The target was a glutathione S-transferase from Micrococcales.

Target sequence: MAHRTDWDEALVTGEYRTSTRGASLDDVGFIHASRREQLPAVARFVHAGDTEELCVLVLDSETIEAAGTDVRLEDGGDGQLFPHVFGPIRPEWVHDVLPAVIGADGELRF

Starting minibinder sequence: GVPPKSPTDFNPYESDDEILERARRVVQRSPNPEYRREALEAIDRAREFIRRNPRNADDAFFSLLDAFEELEEKYQ

The two are predicted to dock like this:
């Protein structure tokens, strides 16, 4: 998931470099991504209390890897794997940008 | 009484340690000793994972969130 303002900036600069909780690619070494079914947990933690406009950037790991950027599946100690993208995301890798909202109940809709 | 805060009520702008300690304080207010034991064990596992893998802390918090939801269903 992404803030719309960060995506708009990436369209200008040619690079999306934002990971989770305000960390950058330079801070942690990767951009944290997720599969569709993992987005509710990401929204509940990362975007708790977040009032900024959100969107879902739809990517294909094969396209990213073909361009020379590593995508690795890593876990948090329980075996659930999240994709980490080890380089900036280029806007041409994004197949779709879906509006997203978090309701007052904390539920993600996109 | 006062409704207990859920341990899943994270503040992502706190440090990793502050998030874990806040969760511990909420868990310790539960009257159920079995819930407390299991929830504290989940917090301790997340803390250890983050200590070993500090760049991957978010993944540990996603795992901890799932563990709390399962425990809340189990002890409801």
């Amino acid at each position: 998931m992404a803030h719309r303002t960060d995506w708009d900036e990436a369209l200008v600069t040619g690079e999306y470099r934002t990971s989770t909780r305000g960390a950058s690619l330079d801070d942690v070494g990767f951009i944290h991504a997720s599969r569709r079914e993992q987005l509710p947990a990401v929204a509940r933690f990362v975007h708790a209390g977040d009032t900024e406009e959100l969107c879902v950037l739809v990517l294909d790991s094969e396209t990213i890897e073909a361009a020379g950027t590593d995508v690795r599946l890593e876990d948090g100690g329980d075996g659930q794997l999240f994709p980490h993208v080890f380089g900036p995301i280029r806007p041409e890798w994004v197949h779709d940008v879906l509006p997203a909202v978090i309701g007052a109940d904390g539920e993600l809709r996109f | 009484g006062v409704p207990p805060k859920s341990p899943t009520d994270f503040n992502p702008y706190e440090s990793d340690d502050e998030i874990l300690e806040r969760a511990r304080r909420v868990v310790q207010r539960s009257p159920n000793p079995e819930y407390r034991r299991e929830a504290l064990e989940a917090i301790d596992r997340a803390r250890e994972f983050i200590r070993r893998n500090p760049r991957n802390a978010d993944d540990a918090f996603f795992s901890l969130l799932d563990a709390f939801e399962e425990l809340e269903e189990k002890y409801q």

Every structure and every effect on binding described here was predicted by computer, and none was measured.

## Variant 1

The starting design, as the first reference, received p.Phe49His and p.Asp59Ser. Binder Phe49, in helix 2, had rested against target Gly76 and Gly77. Binder Asp59, in helix 3, had hydrogen-bonded to target His32 and His84 and touched Asp75.

The predicted effect was negative, and both changes were dropped. The complex could not be modelled reliably, so no new contacts were available to explain the result or divide it between the changes.

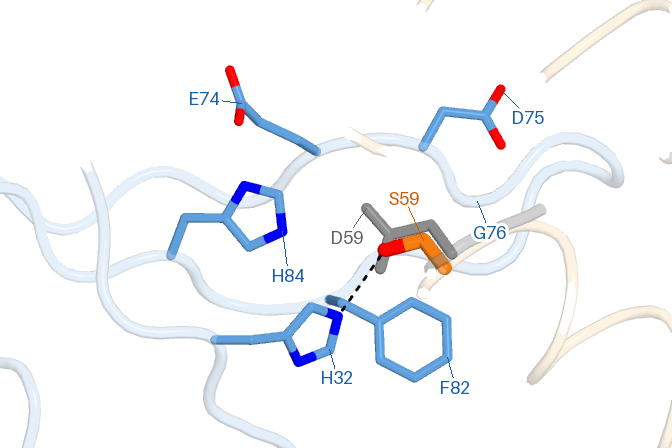
Binder p.Asp59Ser near target His32, Phe82 and His84, with the old side chain gray, the new one orange and target residues blue. Only one of the repeated predictions is pictured each time, with dashes for its possible hydrogen bonds; some don't hold up in repeat predictions, and the text doesn't count them.

## Variant 2

Here p.Phe49His was combined with p.Asp58Phe and p.Glu69Met. Binder Phe49 had lain on the target's glycine pair. In binder helix 3, Asp58 had formed a hydrogen bond to target Thr20 and a salt bridge to Arg21, while Glu69 had paired with target Arg44.

This variant was a poorer predicted binder and was set aside. Its placement on the target was uncertain. Removing the acidic partners of both target arginines may have contributed, though no change was isolated.

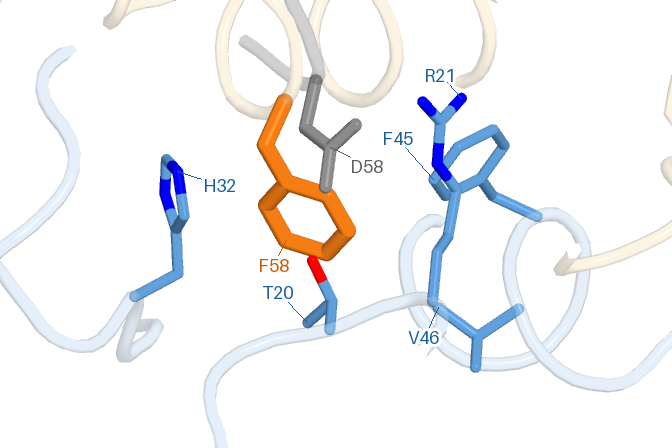
Binder p.Asp58Phe beside target Thr20, Arg21, His32 and Phe45.

## Variant 3

The changes were p.Val2Pro and p.Phe62Ile. Binder Val2, in the N-terminal loop, had no lasting contact with the target. Binder Phe62, in helix 3, had occupied a largely hydrophobic patch formed by target His32, Ala41, Val42, Phe45, Val46 and Phe82.

The result was a better predicted binder, which became the reference with both changes. Pro2 also stayed clear of the target, while Ile62 kept the contacts with target Ala41, Val42, Phe45 and Phe82. Nearby, binder Asp58 now packed on target Arg21 and binder Asp59 on Phe82. Binder Ser63 gained a hydrogen bond to target Gln80 but stopped packing on Asp78, and binder Asp66 no longer crowded the like-charged Asp78. The smaller side chain may have let helix 3 settle more comfortably, although a contribution from Pro2 could not be excluded.

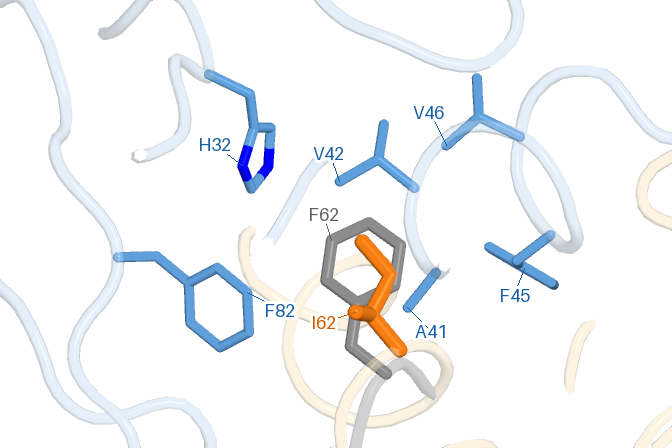
Binder p.Phe62Ile among target Ala41, Val42, Phe45 and Phe82.

## Variant 4

This variant paired p.Arg55Lys with p.Ala57Ser. Binder Arg55, in the loop before helix 3, had leaned on target Val28, and binder Ala57 had only grazed target Arg21.

The predicted effect was neutral, so the reference stood. Lys55 still touched target Val28, Ser57 hydrogen-bonded to target Arg21, and binder Asn56 bonded to target His32. Lysine plausibly served much as arginine had, and the added bonds may have done little more than replace bonds to water.

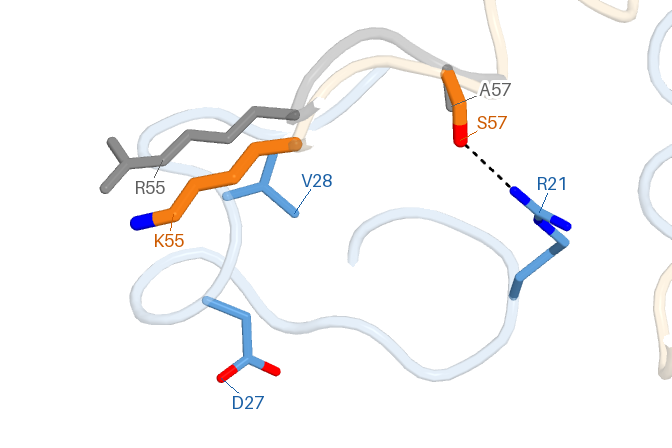
Binder p.Arg55Lys and p.Ala57Ser with target Arg21, Asp27 and Val28.

## Variant 5

A single change, p.Phe49Val, replaced the binder ring that had covered target Gly76 and Gly77.

Predicted binding was essentially unchanged, and Phe49 was retained. Val49 reached only target Gly76. Binder Asn56 lost its contact with target Phe30, and binder Ser63 its bond to Gln80. A large hydrophobic ring was apparently not required against these glycines.

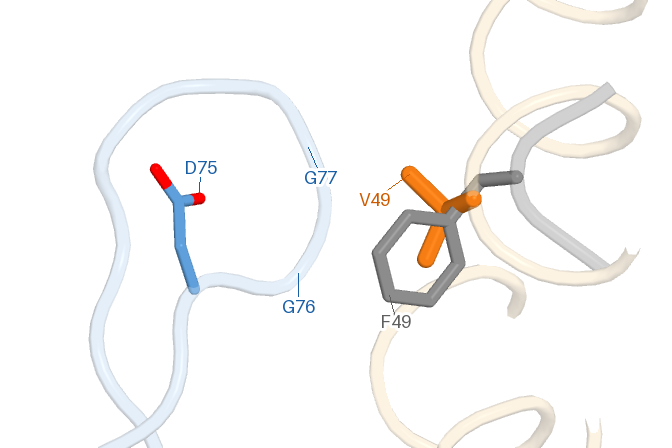
Binder p.Phe49Val facing target Asp75, Gly76 and Gly77.

## Variant 6

Three binder loop positions were altered by p.Thr8Asn, p.Pro12Val and p.Arg55Thr. Thr8 had brushed target Arg44, and Arg55 had touched target Val28. Pro12 had nestled against target Arg21, Phe45 and Ala48, with a backbone hydrogen bond to Arg21.

The variant was a much poorer predicted binder and was discarded. No dependable bound structure emerged. Proline restricts the backbone, so replacing it may have loosened a loop shaped to fit the target, but the other changes could also have mattered.

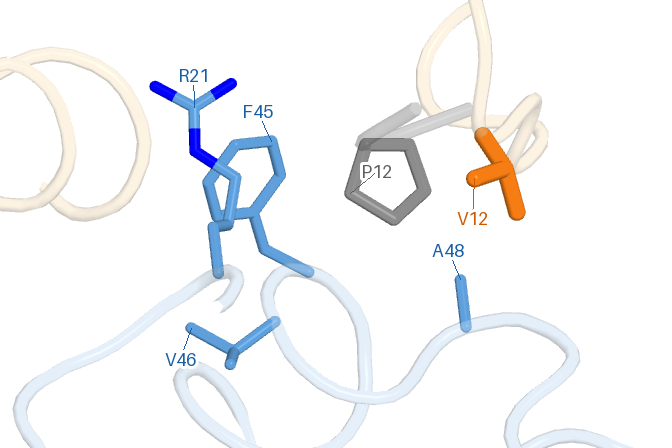
Binder p.Pro12Val, laid onto the earlier design's pose, near target Arg21, Phe45 and Ala48.

## Variant 7

The only change was p.Asn56His, in the binder loop leading into helix 3, where Asn56 had touched target Phe30.

Its predicted effect was positive, and His56 was carried forward in the new reference. The histidine kept the contact with target Phe30 and also reached His84. A flat, polar ring probably covered these aromatic residues better than the short amide had.

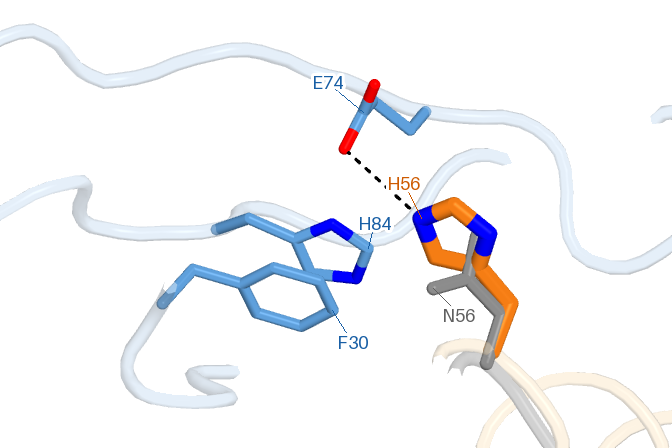
Binder p.Asn56His with target Phe30, Glu74 and His84.

## Variant 8

Next came p.Tyr13His and p.Asp59Arg. Binder Tyr13, a loop residue, had made no consistent target contact. Binder Asp59 had hydrogen-bonded to target His32 and His84 while lying against Phe82.

The predicted effect was strongly negative, and neither change was kept. No credible docked arrangement was found. Arginine was probably too long for the space among these target rings, and it could not accept hydrogen bonds as aspartate had. An effect of His13 on the binder's own loop remained possible.

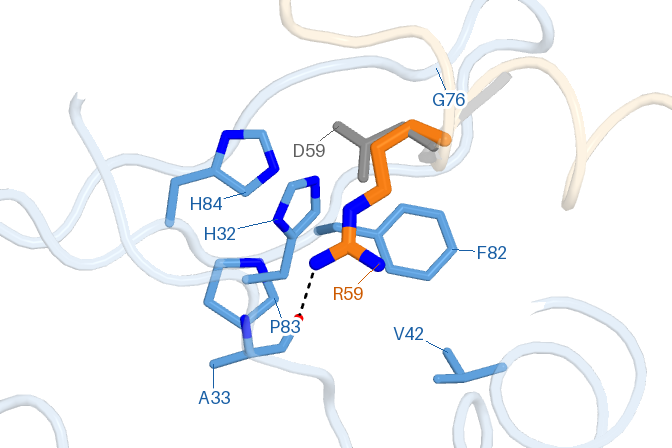
Binder p.Asp59Arg among target His32, Phe82 and His84.

## Variant 9

This variant carried p.Pro12Lys, p.Ile19Met and p.Ile62Asp. Binder Pro12 had met target Arg21, Phe45 and Ala48, and binder Ile19, in helix 1, had also touched Phe45. Binder Ile62 had filled the patch at target Ala41, Val42, Phe45 and Phe82.

A far poorer predicted binder resulted, leaving the reference in place. Its binding mode was unresolved. Burying a carboxylate among nonpolar side chains is costly, which made Asp62 a likely cause, but all three changes disturbed the packing around target Phe45.

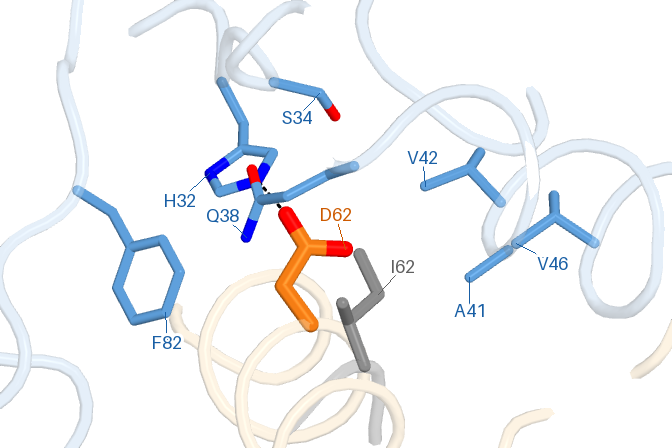
Binder p.Ile62Asp near target Ala41, Val42 and Phe82.

## Variant 10

The lone change p.Asp58Gly removed a binder side chain that had hydrogen-bonded to target Thr20, formed a salt bridge with Arg21, and packed against Arg21, His32 and Phe45.

The predicted effect was sharply negative, so Asp58 stayed. The variant could not be placed on the target with confidence. Glycine offered none of those side-chain interactions and may also have destabilized the start of helix 3.

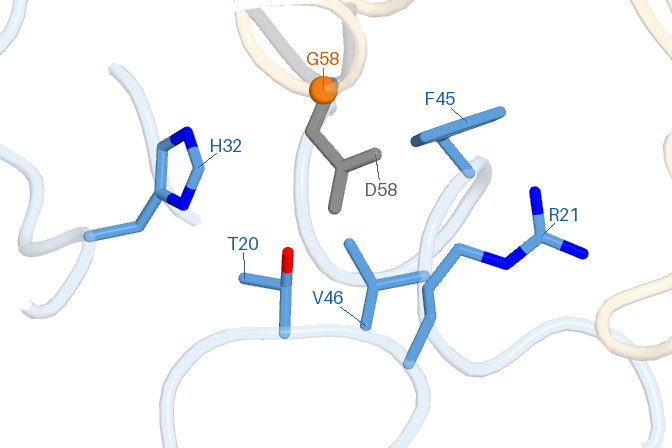
Binder p.Asp58Gly beside target Thr20, Arg21 and His32.

## Variant 11

In helix 3, p.Phe61Arg replaced a binder ring that had packed against target Arg21 and Phe45.

This was a much poorer predicted binder and was not pursued. Arg61 still touched target Phe45 but brought its positive charge close to Arg21. Binder Pro12 lost its packing on both of those target residues, and binder Ile19 came away from Phe45. Charge repulsion and the loss of the ring probably disrupted the whole cluster.

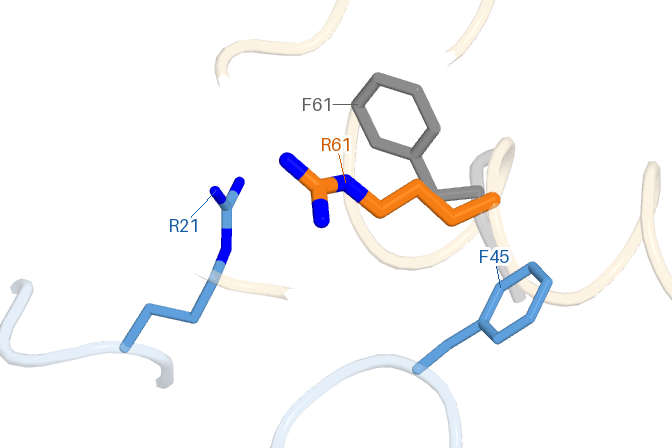
Binder p.Phe61Arg with target Arg21 and Phe45.

## Variant 12

The changes were p.Pro12Arg, p.Asp58Glu and p.Asp59Glu. Binder Pro12 and Asp58 had both engaged target Arg21 and Phe45, with Asp58 also bonded to Thr20. Binder Asp59 had linked target His32 and His84.

Together they had a negative predicted effect, and the reference was retained. Arg12 touched target Asp50 in place of the proline's partners. Glu58 kept the bond to target Thr20 but lost the salt bridge to Arg21, whereas Glu59 preserved the histidine bonds. Binder Phe61 also left target Arg21. Small gains elsewhere, such as binder His56 touching target Glu74, apparently did not offset the loss of contacts around Arg21.

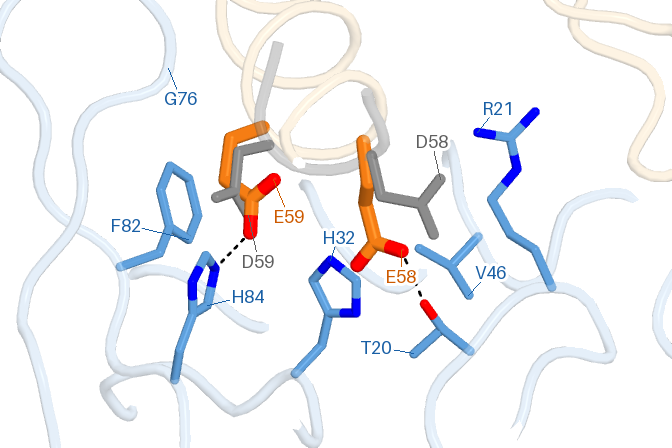
Binder p.Asp58Glu and p.Asp59Glu with target Thr20, Arg21, His32 and His84.

## Variant 13

This variant combined p.Phe49His, p.Asp59Ser and p.Glu69Met. Binder Phe49 had covered target Gly76 and Gly77, binder Asp59 had contacted target His32, His84 and Phe82, and binder Glu69 had formed a salt bridge with target Arg44.

It was a better predicted binder, and all three changes entered the reference. His49 stayed on the glycines and added a hydrogen bond to the backbone of target Asp75. Ser59 preserved the aspartate's contacts without its charge, which may have suited a site near target Glu74 and Asp75. Met69 scarcely reached target Arg44, suggesting that the salt bridge was dispensable. Binder His56 gained a contact with target Glu74, while binder Asp58 lost one with Phe45.

No single change could be credited. Each had appeared in a poorer predicted binder in variant 1 or 2, so their value seemed to depend on the surrounding sequence, which now included Ile62 and His56.

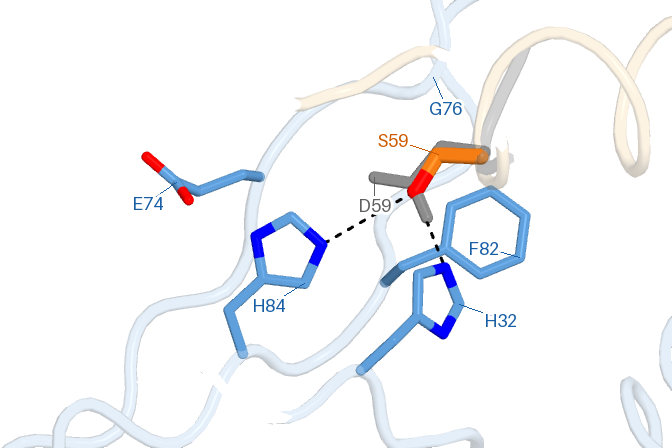
Binder p.Asp59Ser with target His32, Glu74, Phe82 and His84.

## Variant 14

The next set comprised p.Arg22Asn, p.Asp58Phe and p.Asp66Met. Binder Arg22, in helix 1, had no persistent target contact. Binder Asp58 had bonded to target Thr20 and Arg21, and binder Asp66, in helix 3, to target Gln80.

The predicted effect was negative, and none was adopted. Asn22 remained out of contact. Phe58 spread across target Thr20, Arg21, His32, Val42, Phe45 and Val46, while Met66 touched target Gln38, Ala41 and Gln80. Binder Arg45 gained a salt bridge to target Asp78. However, the polar bonds at positions 58 and 66 vanished, and binder Pro12, Ile19 and Phe61 lost contact with target Ala48, Phe45 and Arg21, respectively. The added packing seemingly came at the expense of its neighbors' fit.

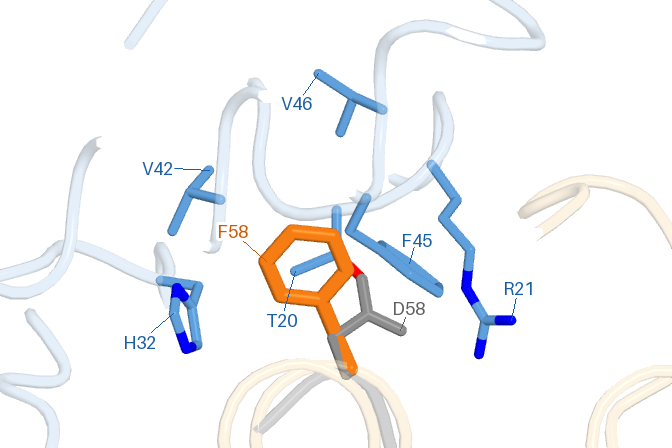
Binder p.Asp58Phe among target Thr20, Arg21, His32, Val42, Phe45 and Val46.

## Variant 15

Here p.Asp58Phe was made alone, again replacing the binder's partner for target Thr20 and Arg21.

The variant was a far poorer predicted binder, and Asp58 was kept. No trustworthy complex was obtained. Since glycine had also fared badly by itself, this site probably needed the short side chain's hydrogen bond and charge. The contacts did not establish why the accompanying changes in variant 14 had softened the loss.

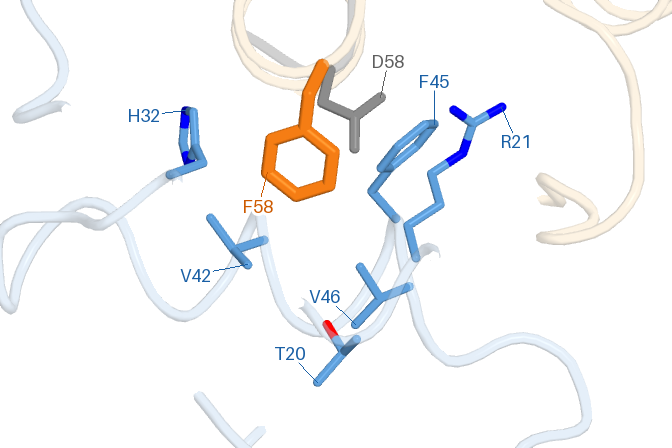
Binder p.Asp58Phe near target Thr20, Arg21 and Phe45.

## Variant 16

The single change p.Ser63Asn affected a binder helix 3 residue that had hydrogen-bonded to target Asp78 and Gln80.

With a positive predicted effect, this variant became the reference. Asn63 kept both bonds, packed on target Gly77 and hydrogen-bonded to its backbone. Binder Arg45 formed a salt bridge with target Asp78 and binder His49 packed on Asp75, although binder Ser59 lost its bond to target His84. The longer amide, able to both donate and accept hydrogen bonds, probably fitted this glycine-rich turn more fully.

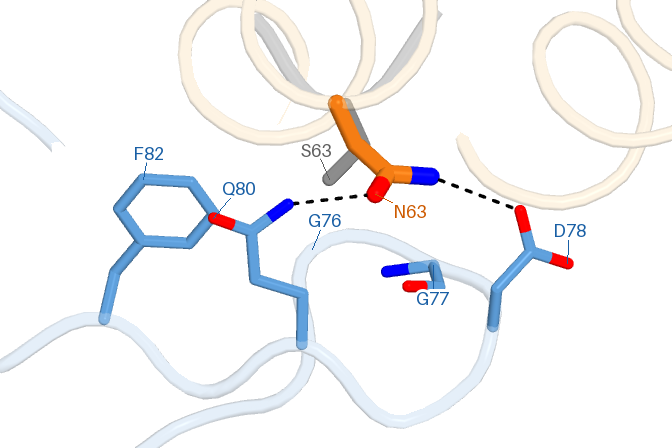
Binder p.Ser63Asn with target Gly77, Asp78 and Gln80.

## Variant 17

The change p.Arg55Asp reversed the charge of a binder loop residue that had packed on target Val28 and hydrogen-bonded to its backbone.

The predicted effect was large and negative, so Arg55 remained. Asp55 still touched target Val28 but lacked the hydrogen bond. Binder His56 and Asn63 found new bonds to the target backbone, while Asn63 gave up its packing on Gly77 and its bond to Asp78. Given that lysine had been tolerated, a long, basic side chain may have suited this spot near target Asp27, where an acid could be repelled.

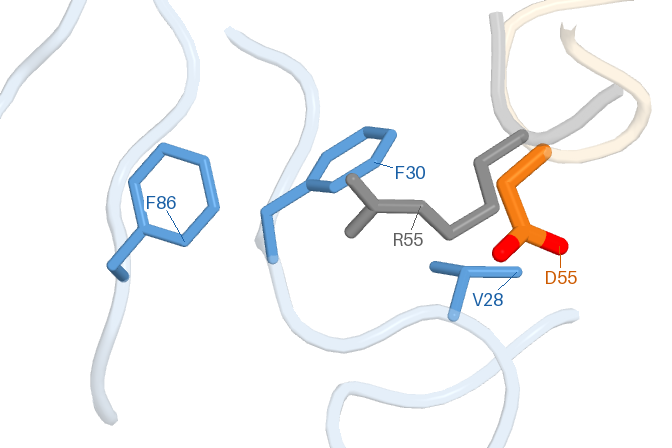
Binder p.Arg55Asp with target Val28, Phe30 and Phe86.

## Variant 18

The changes were p.Pro12Tyr, p.Glu14Leu and p.His49Thr. Binder Pro12 had fitted against target Arg21, Phe45 and Ala48, and binder Glu14, in the same loop, had skimmed Arg21. Binder His49 had lain along target Asp75, Gly76 and Gly77, bonding to the Asp75 backbone.

The outcome was a much poorer predicted binder, and the reference held. The bound arrangement was too uncertain to interpret. Tyrosine may have been too bulky for the proline's place, and threonine too short to reach the target backbone, but these effects were not separated.

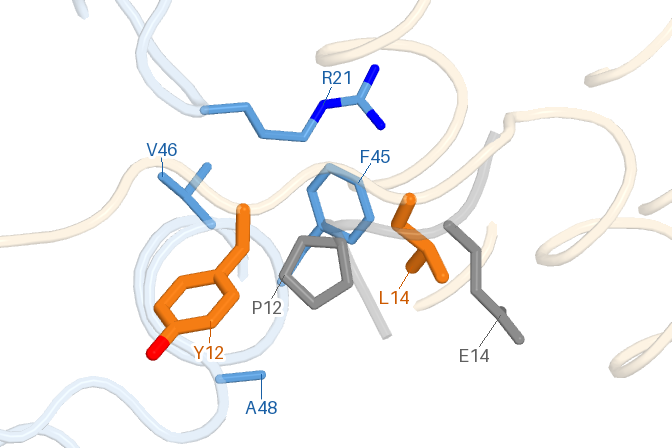
Binder p.Pro12Tyr and p.Glu14Leu, laid onto the earlier design's pose, near target Arg21, Phe45 and Ala48.

## The resulting design

Variant 16 was the best overall, a far better predicted binder than the start, with a confidently modelled interface. It carried p.Val2Pro, p.Phe49His, p.Asn56His, p.Asp59Ser, p.Phe62Ile, p.Ser63Asn and p.Glu69Met.

Final sequence: GPPPKSPTDFNPYESDDEILERARRVVQRSPNPEYRREALEAIDRAREHIRRNPRHADSAFINLLDAFMELEEKYQ

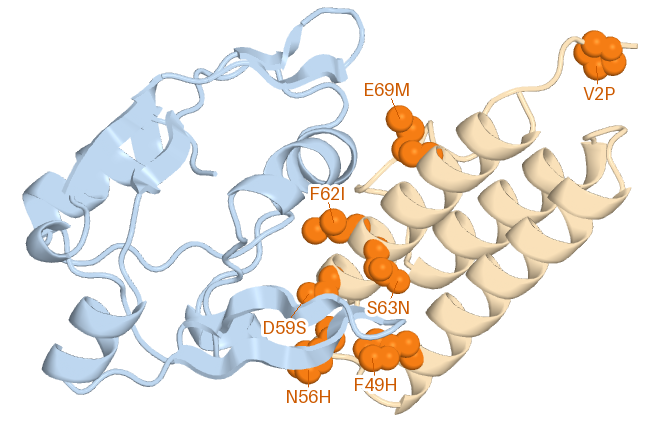
The whole final complex, with the target pale blue, the binder pale orange and side chains that differ from the start as orange spheres.

## What the predictions favored

The predictions favored a hydrophobic center around target Phase-contact residue Phe45, covered by binder Phe10, Pro12, Ile19, Phe61, Ile62 and Leu65. A compact aliphatic side chain suited binder position 62, against target Ala41, Val42 and Phe82. Target Arg21 was best served by binder Asp58, Asp16 and the Phe61 ring. Every variant lacking binder Pro12 was a poorer predicted binder, although that position was never changed alone.

Around this center, the predictions preferred well-fitted polar residues: binder His56 against target Phe30 and His84, a short hydrogen-bonding side chain at binder position 59 by target His32, and binder Asn63 along target Gly77, Asp78 and Gln80. Binder position 55 appeared to need a long, basic residue over target Val28. Binder position 49 was more tolerant, with histidine offering a bond to the target backbone, and the salt bridge from position 69 appeared optional.

The clearest changes to avoid in the binder were glycine or phenylalanine at 58, arginine at 61 and aspartate at 55. On the weaker evidence of combined changes, the predictions also disfavored arginine at 59, aspartate at 62 and any replacement tried for Pro12.